Engineer: The target is a Roadblock/LAMTOR2 domain-containing protein from Alveolata, with this sequence: MAGAQTSEVDAVLKGFLTDYPTIIGFVVINADGIPTKWHESMPYERAVIYAALMSDFIAHCKKSLRGLLTGPAESELANVRLRTKEGTEIICVTQTEYTLVVIQNCTGKPWVQDEEAAGAAGGGEAGA

The starting minibinder is: SKEDKKLLKKVRKASKKYRKELLKAVKKAKKAPGSEVSKIRAMLDIAKVNINNSDGFPLLDDADLLIENYTKAGYSVNILAKPDGKILIDIQ

Predicted starting complex, target first:
Amino acid sequence: MAGAQTSEVDAVLKGFLTDYPTIIGFVVINADGIPTKWHESMPYERAVIYAALMSDFIAHCKKSLRGLLTGPAESELANVRLRTKEGTEIICVTQTEYTLVVIQNCTGKPWVQDEEAAGAAGGGEAGA
Amino acid sequence: SKEDKKLLKKVRKASKKYRKELLKAVKKAKKAPGSEVSKIRAMLDIAKVNINNSDGFPLLDDADLLIENYTKAGYSVNILAKPDGKILIDIQ
């Protein structure tokens, strides 16, 4: 039973990546902040970092919205989009007990792997 | 200028389209069955809206509304996208 559910989730995620080749990474995060699925090119340690940082950022976003909007249901966060100057977009969707983080290459350029990630981010080296 | 007004009109139209699609996907996701695969499909549907509207100005109306709401409450709002990919929302 459990294996069949995991296999179906894997099939859905694989189909998504096939349909959207600009997606270079993803992480599925459970209610405890633990990554349960992540992109095959992503080391586990990186998935954990994404899960921790994005969960913390989402919590800060929810806190800010609740501080602005009064009422118990008015701080309902639909999604968050982060766009870097290098054209990488991080899309975070949170629904009930799950969070999905999707990383999209929006530059039209091929993605450069983690070994040289600082170079791929452009300008991550010395500032002037 | 006339070119600036034309650009703003395009941005507002794209933002309305994006917002309409996003709200539809979110509403559908709230009705999704409780199974893990169904919830993941629903989240992917929301992500697809963002992917398909990555051409520039999809959140202008939402950002304007957020800024307007904070300003009405007496706060100053600054939104900054940092080089390391983090977003700072400064509310004062």

Analyst: Every structure and binding change here is a computational prediction, not an experimental observation.

Engineer: What does I87V do, in the binder's third strand?

Analyst: Ile87 has no assignable contacts, because the starting design has no reliable placement on the target. The mutation is predicted to be tolerated, without benefit. Valine, one carbon smaller, makes no lasting contact with the target, and the starting design remains the current lead.

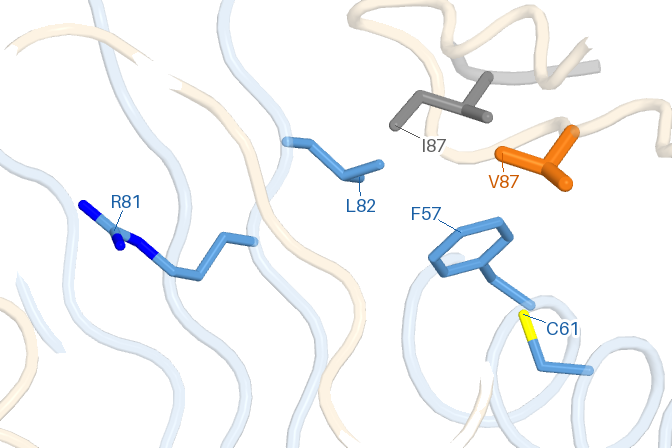
I87V near target Phe57, Cys61, Arg81 and Leu82, with the old side chain gray, the new one orange and target residues blue. Each close-up shows one of several predicted models, with close polar atoms joined by dashes; the description keeps to bonds found in a majority of the models.

Engineer: And V37E, in the binder's second helix?

Analyst: Val37 has no known partner either. Computed binding stays about level. Replacing a small hydrophobic side chain with an acid leaves the docking uncertain.

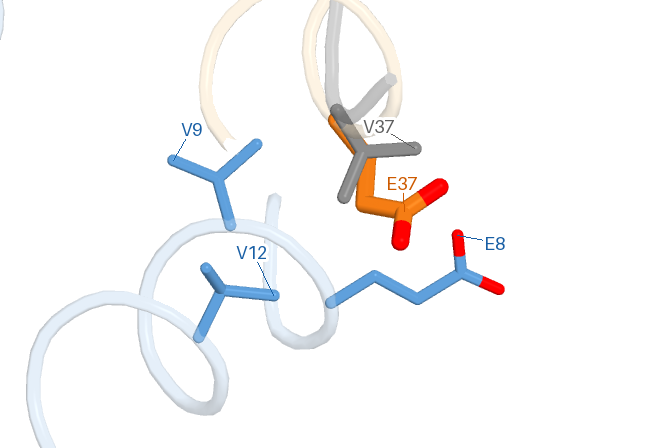
V37E with target Glu8, Val9 and Val12.

Engineer: What about E36R, L44M and I46T together in that helix?

Analyst: None of the original three has defined contacts. The combination is predicted to be damaging and is dropped. It reverses a charge, makes one hydrophobic side chain more flexible and turns another polar. Losing nonpolar surface could matter, but with the mutant also unplaced, no single mutation can be blamed.

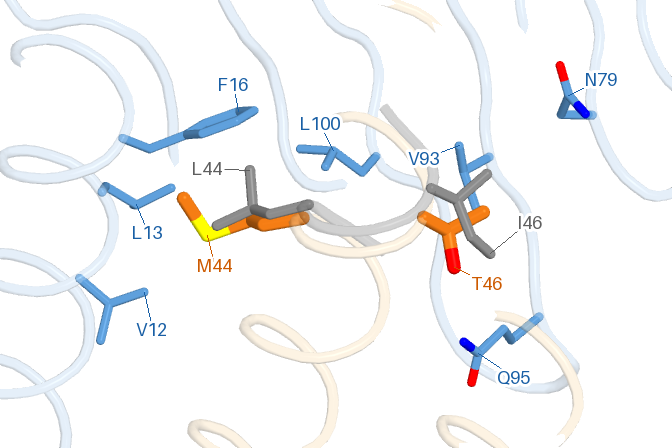
L44M and I46T with target Val12, Leu13, Phe16, Asn79, Val93, Gln95 and Leu100.

Engineer: How does A29H fare in the first helix?

Analyst: Ala29 has no established neighbor on the target. The modelled interaction is essentially unchanged. Histidine offers a ring that can hydrogen-bond, but no dependable arrangement emerges.

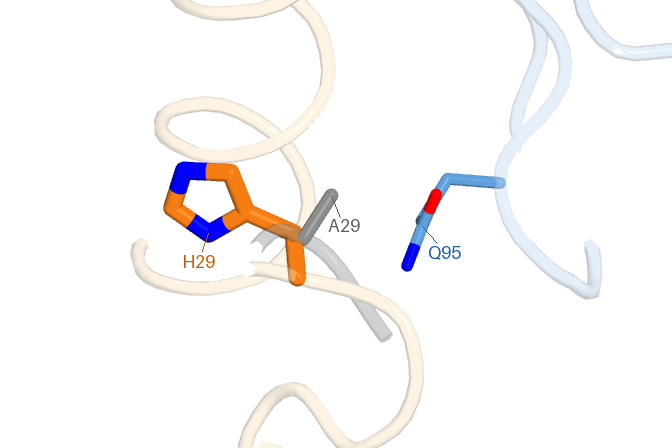
A29H with target Gln95.

Engineer: Back at binder Ile87, what does I87A do?

Analyst: Trimming this unplaced isoleucine to a methyl group is computed to be neutral. The binder's position stays unresolved.

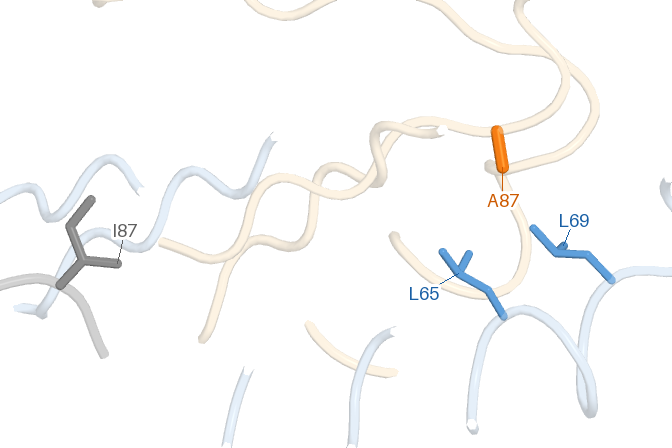
I87A with target Leu65 and Leu69, the old binder overlaid on the new pose.

Engineer: And K39R, in the second helix?

Analyst: Lys39 has no identifiable partner, and the swap is predicted to be tolerated. Arginine keeps the positive charge and offers more hydrogen-bond donors, yet the docking is still unclear.

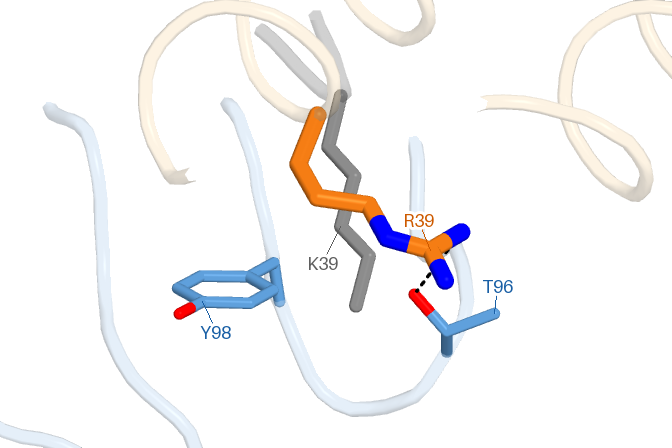
K39R with target Thr96 and Tyr98.

Engineer: Suppose A47I in the second helix joins N69A and Y70F in the first strand.

Analyst: The original residues' contacts are unknown, and computed binding hardly moves. All three mutations increase hydrophobic character without establishing a binding site.

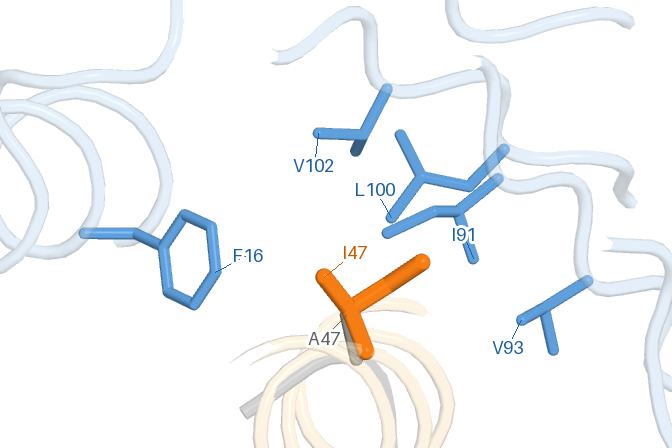
A47I with target Phe16, Ile91, Val93, Leu100 and Val102.

Engineer: What about K30E, in the first helix?

Analyst: Lys30 cannot be paired with any target residue. Reversing its charge is predicted neither to stabilize nor to destabilize the complex, whose geometry remains doubtful.

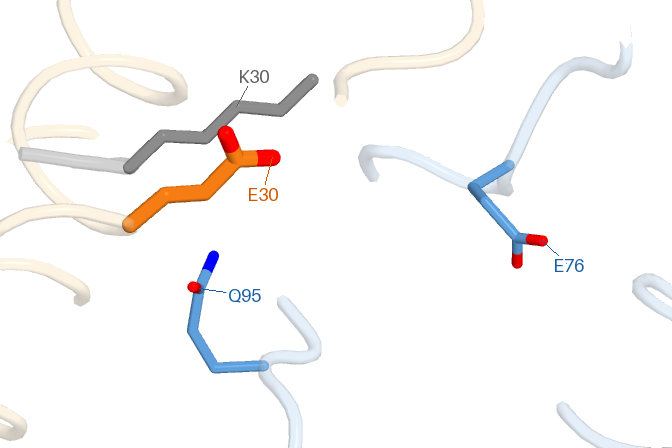
K30E with target Glu76 and Gln95.

Engineer: And N69P, in the first strand?

Analyst: Asn69 has no defined contacts, and the mutation is predicted to be tolerated. Proline removes a backbone hydrogen-bond donor, usually a liability in a strand, but neither design has a settled interface in which to judge that.

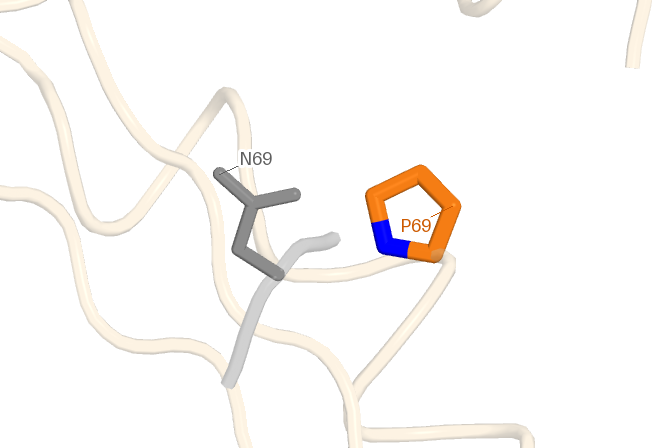
N69P, with the old binder overlaid on the new pose and no target residue near enough to draw.

Engineer: What does I87M do?

Analyst: Again the comparison is with the unplaced Ile87, and the modelled interaction stays much the same. Methionine only grazes target Leu82. With valine, alanine and methionine all neutral, this position seems not to be what limits the design.

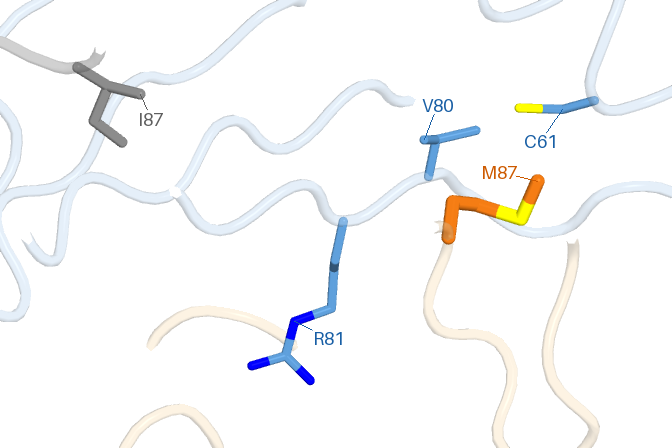
I87M with target Cys61, Val80 and Arg81, the old binder overlaid on the new pose.

Engineer: How about A73M, in the loop after the binder's first strand?

Analyst: Ala73 has no assigned partner. Lengthening it is computed to be neutral, and the flexible methionine brings no trustworthy placement.

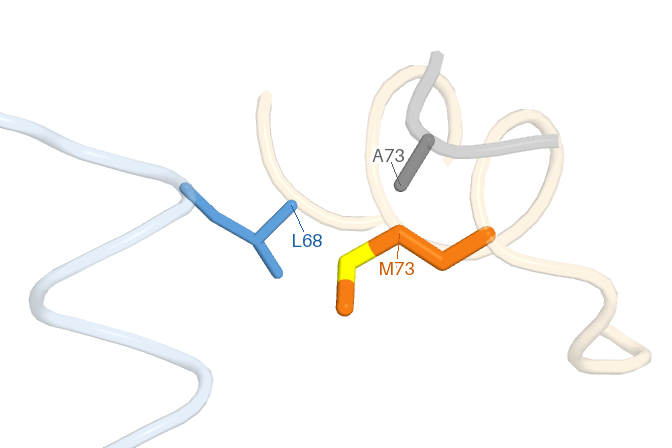
A73M with target Leu68, the old binder overlaid on the new pose.

Engineer: And N52K, in the second helix?

Analyst: What Asn52 touches is undetermined. Computed binding holds steady when its amide gives way to a longer, positive side chain, and the orientation stays uncertain.

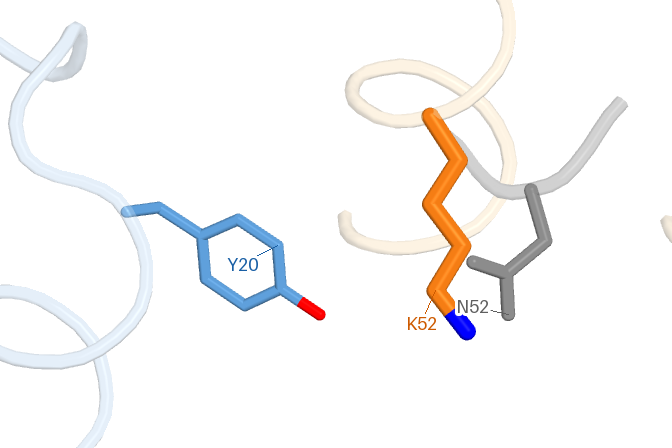
N52K with target Tyr20.

Engineer: What happens with E36D in the second helix, L59A in the following loop and L66N in the first strand?

Analyst: These also start without defined contacts. Shortening the acid and removing both leucines is predicted to be tolerated, though with no convincing docking, that says little about their roles. The current lead is still the starting design.

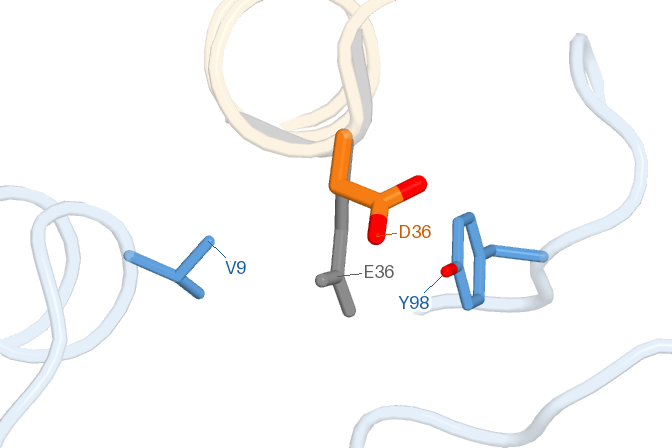
E36D with target Val9 and Tyr98.

Engineer: What does Y75R do, in the binder's second strand?

Analyst: Tyr75 has no assignable contacts. The mutation is predicted to stabilize the complex greatly, and this mutant becomes the current lead. The binder now has a defined position, with Arg75 forming a salt bridge to target Glu74 and lying against target Leu69. Arginine suits such a spot because its hydrocarbon stem can cover a nonpolar residue while its charged tip reaches an acid. That pairing, unavailable to tyrosine, may help select one orientation.

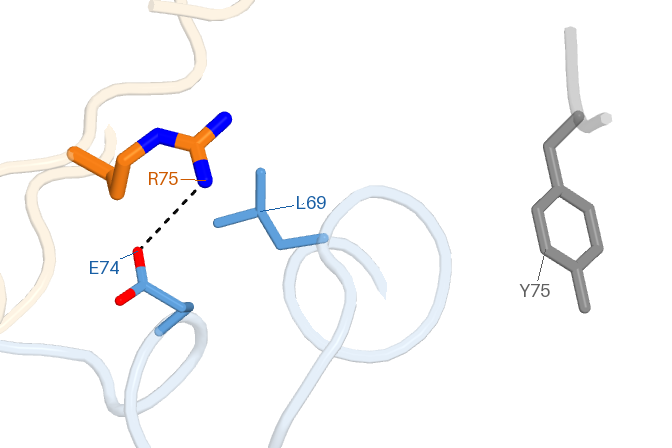
Y75R with target Leu69 and Glu74, the old binder overlaid on the new pose.

Engineer: With Arg75 in place, what about N50L in the second helix?

Analyst: Binder Asn50 hydrogen-bonds to target Asn79, makes a backbone hydrogen bond with Arg81, and rests against Arg81 and Ile91. The modelled interaction gets stronger, so Leu50 joins the current lead. Leucine gives up the bond to Asn79 but keeps the other contacts, and binder Asn52 gains a hydrogen bond to target Tyr20. Probably target Ile91 and the stem of Arg81 make this site better suited to a hydrophobic side chain than to an amide, which is costly to take out of water.

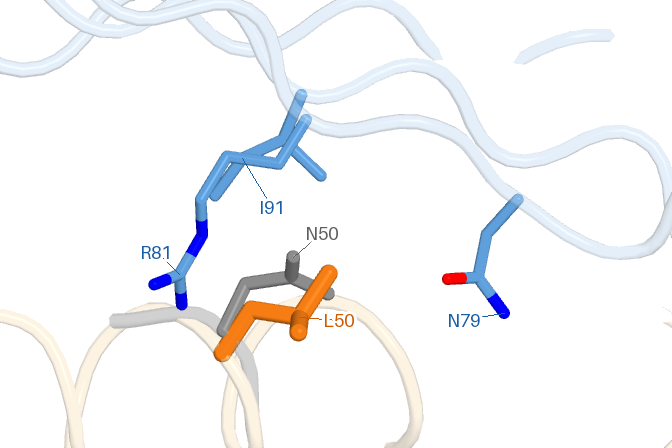
N50L with target Asn79, Arg81 and Ile91.

Engineer: And T71I, in the first strand?

Analyst: Binder Thr71 hydrogen-bonds to the backbone of target Glu74 and nestles against Glu74, Ser75 and Glu76. Computed binding goes down sharply, so threonine stays. Ile71 loses those contacts and meets target Ala78 instead.

The effects spread. Binder Leu22 and Ile46 lose target Asn79, and binder Phe57 loses Arg83, while binder Ile40 gains Tyr98 and Leu50 gains Asn79. Isoleucine is branched like threonine but larger and without a hydroxyl, so it probably fits this polar target loop poorly and shifts the interface.

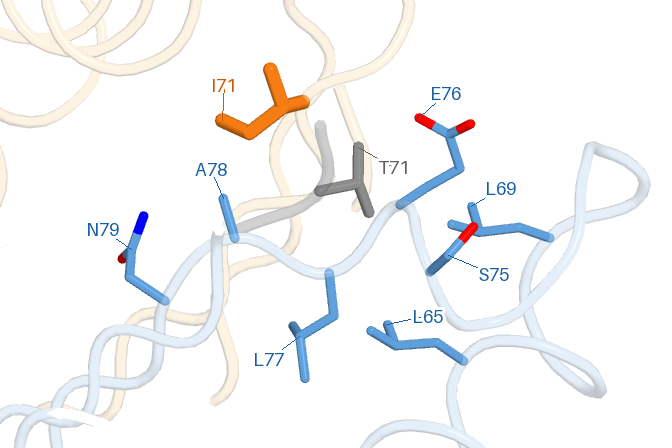
T71I with target Leu65, Leu69, Ser75, Glu76, Leu77, Ala78 and Asn79.

Engineer: What about P58D, in the loop after the second helix?

Analyst: Binder Pro58 only brushes target Arg83. The mutation is predicted to be tolerated, and the current lead is unchanged. An acid might be expected to pair with that arginine, but Asp58 holds no persistent contact. Nearby opposite charges do not guarantee a salt bridge.

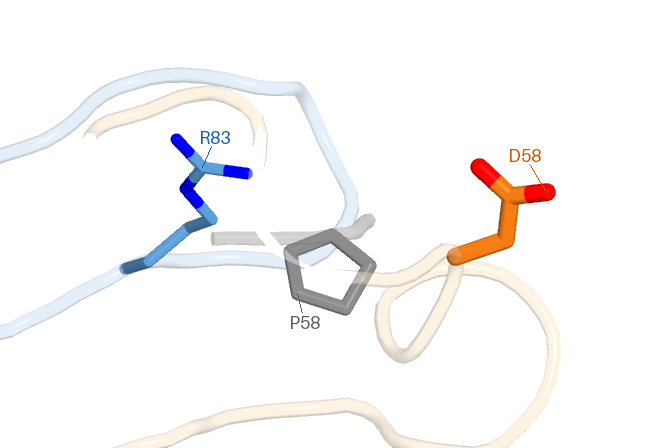
P58D with target Arg83.

Engineer: And P58D combined with Y70F and A73G?

Analyst: Besides Pro58's light contact, binder Tyr70 pairs backbone to backbone with target Ala78 and Asn79 and leans on Asn79, while binder Ala73 sits against target Glu74. The combination is computed to be favorable, and all three enter the current lead.

Asp58 just skims target Arg83, and Phe70 keeps the tyrosine's contacts. Gly73 forms a backbone-to-backbone hydrogen bond with target Glu74. Elsewhere, binder Leu50, Leu59 and Leu66 gain contacts with target Asn79, Lys85 and Arg83, respectively, while binder Asn69 loses Cys61. Glycine's flexibility may let the loop reach its new backbone partner. P58D alone was neutral, which points to the other two or to a joint effect, but neither can be credited individually.

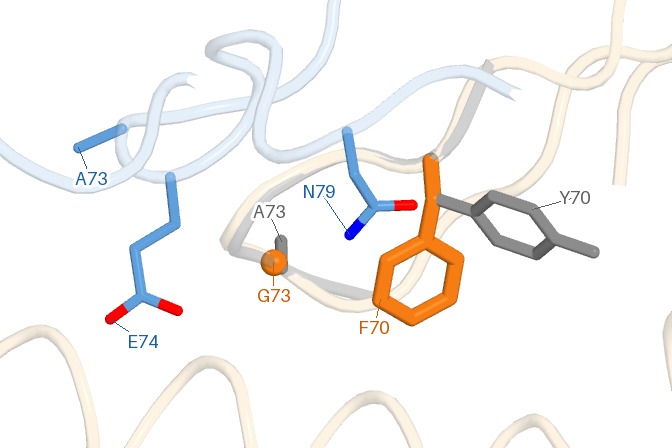
Y70F and A73G with target Ala73, Glu74 and Asn79.

Engineer: Which design is best overall?

Analyst: The one carrying N50L, P58D, Y70F, A73G and Y75R. Its predicted binding is far better than the starting design's, and its interface is modelled with confidence. Its sequence is: SKEDKKLLKKVRKASKKYRKELLKAVKKAKKAPGSEVSKIRAMLDIAKVLINNSDGFDLLDDADLLIENFTKGGRSVNILAKPDGKILIDIQ

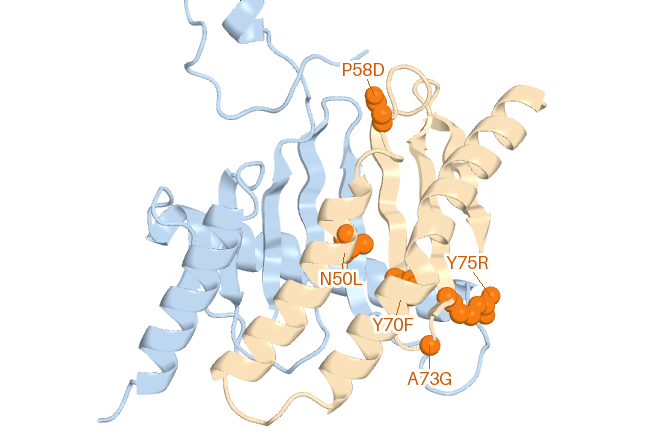
The whole final complex, with the target pale blue, the binder pale orange and side chains that differ from the start as orange spheres.

Engineer: So what does this target want from a binder?

Analyst: The predictions favor a paired strand alongside a largely hydrophobic helix face. Binder Asp64, Leu66, Glu68, Phe70, Lys72 and Gly73 make backbone hydrogen bonds along the target from Lys85 to Glu74. Complementary charges accompany them, with binder Asp64, Glu68 and Lys72 meeting target Lys85, Arg81 and Glu76, respectively.

On the helix, binder Ile40, Met43, Leu44, Ile46, Leu50 and Ile51 cover a surface that includes target Val9, Leu13, Phe16, Ile91, Val93 and Leu100. Binder Lys39 and Arg41 pair with target Glu97 and Glu8, and binder Ser54 hydrogen-bonds to target Arg81, Glu89 and Gln104. Most of these roles rest on the final structure alone.

The clearest predicted preferences are arginine over tyrosine at binder position 75, leucine over asparagine at 50, and threonine over isoleucine at 71. Arg75's contacts and Thr71's hydrogen bond are not evident in the final model, so their exact roles remain uncertain. Phe70 and Gly73 are supported only together with Asp58. The predictions argue against putting a larger hydrophobic side chain at 71, against combining E36R, L44M and I46T, and against adding a charge merely because its opposite lies nearby.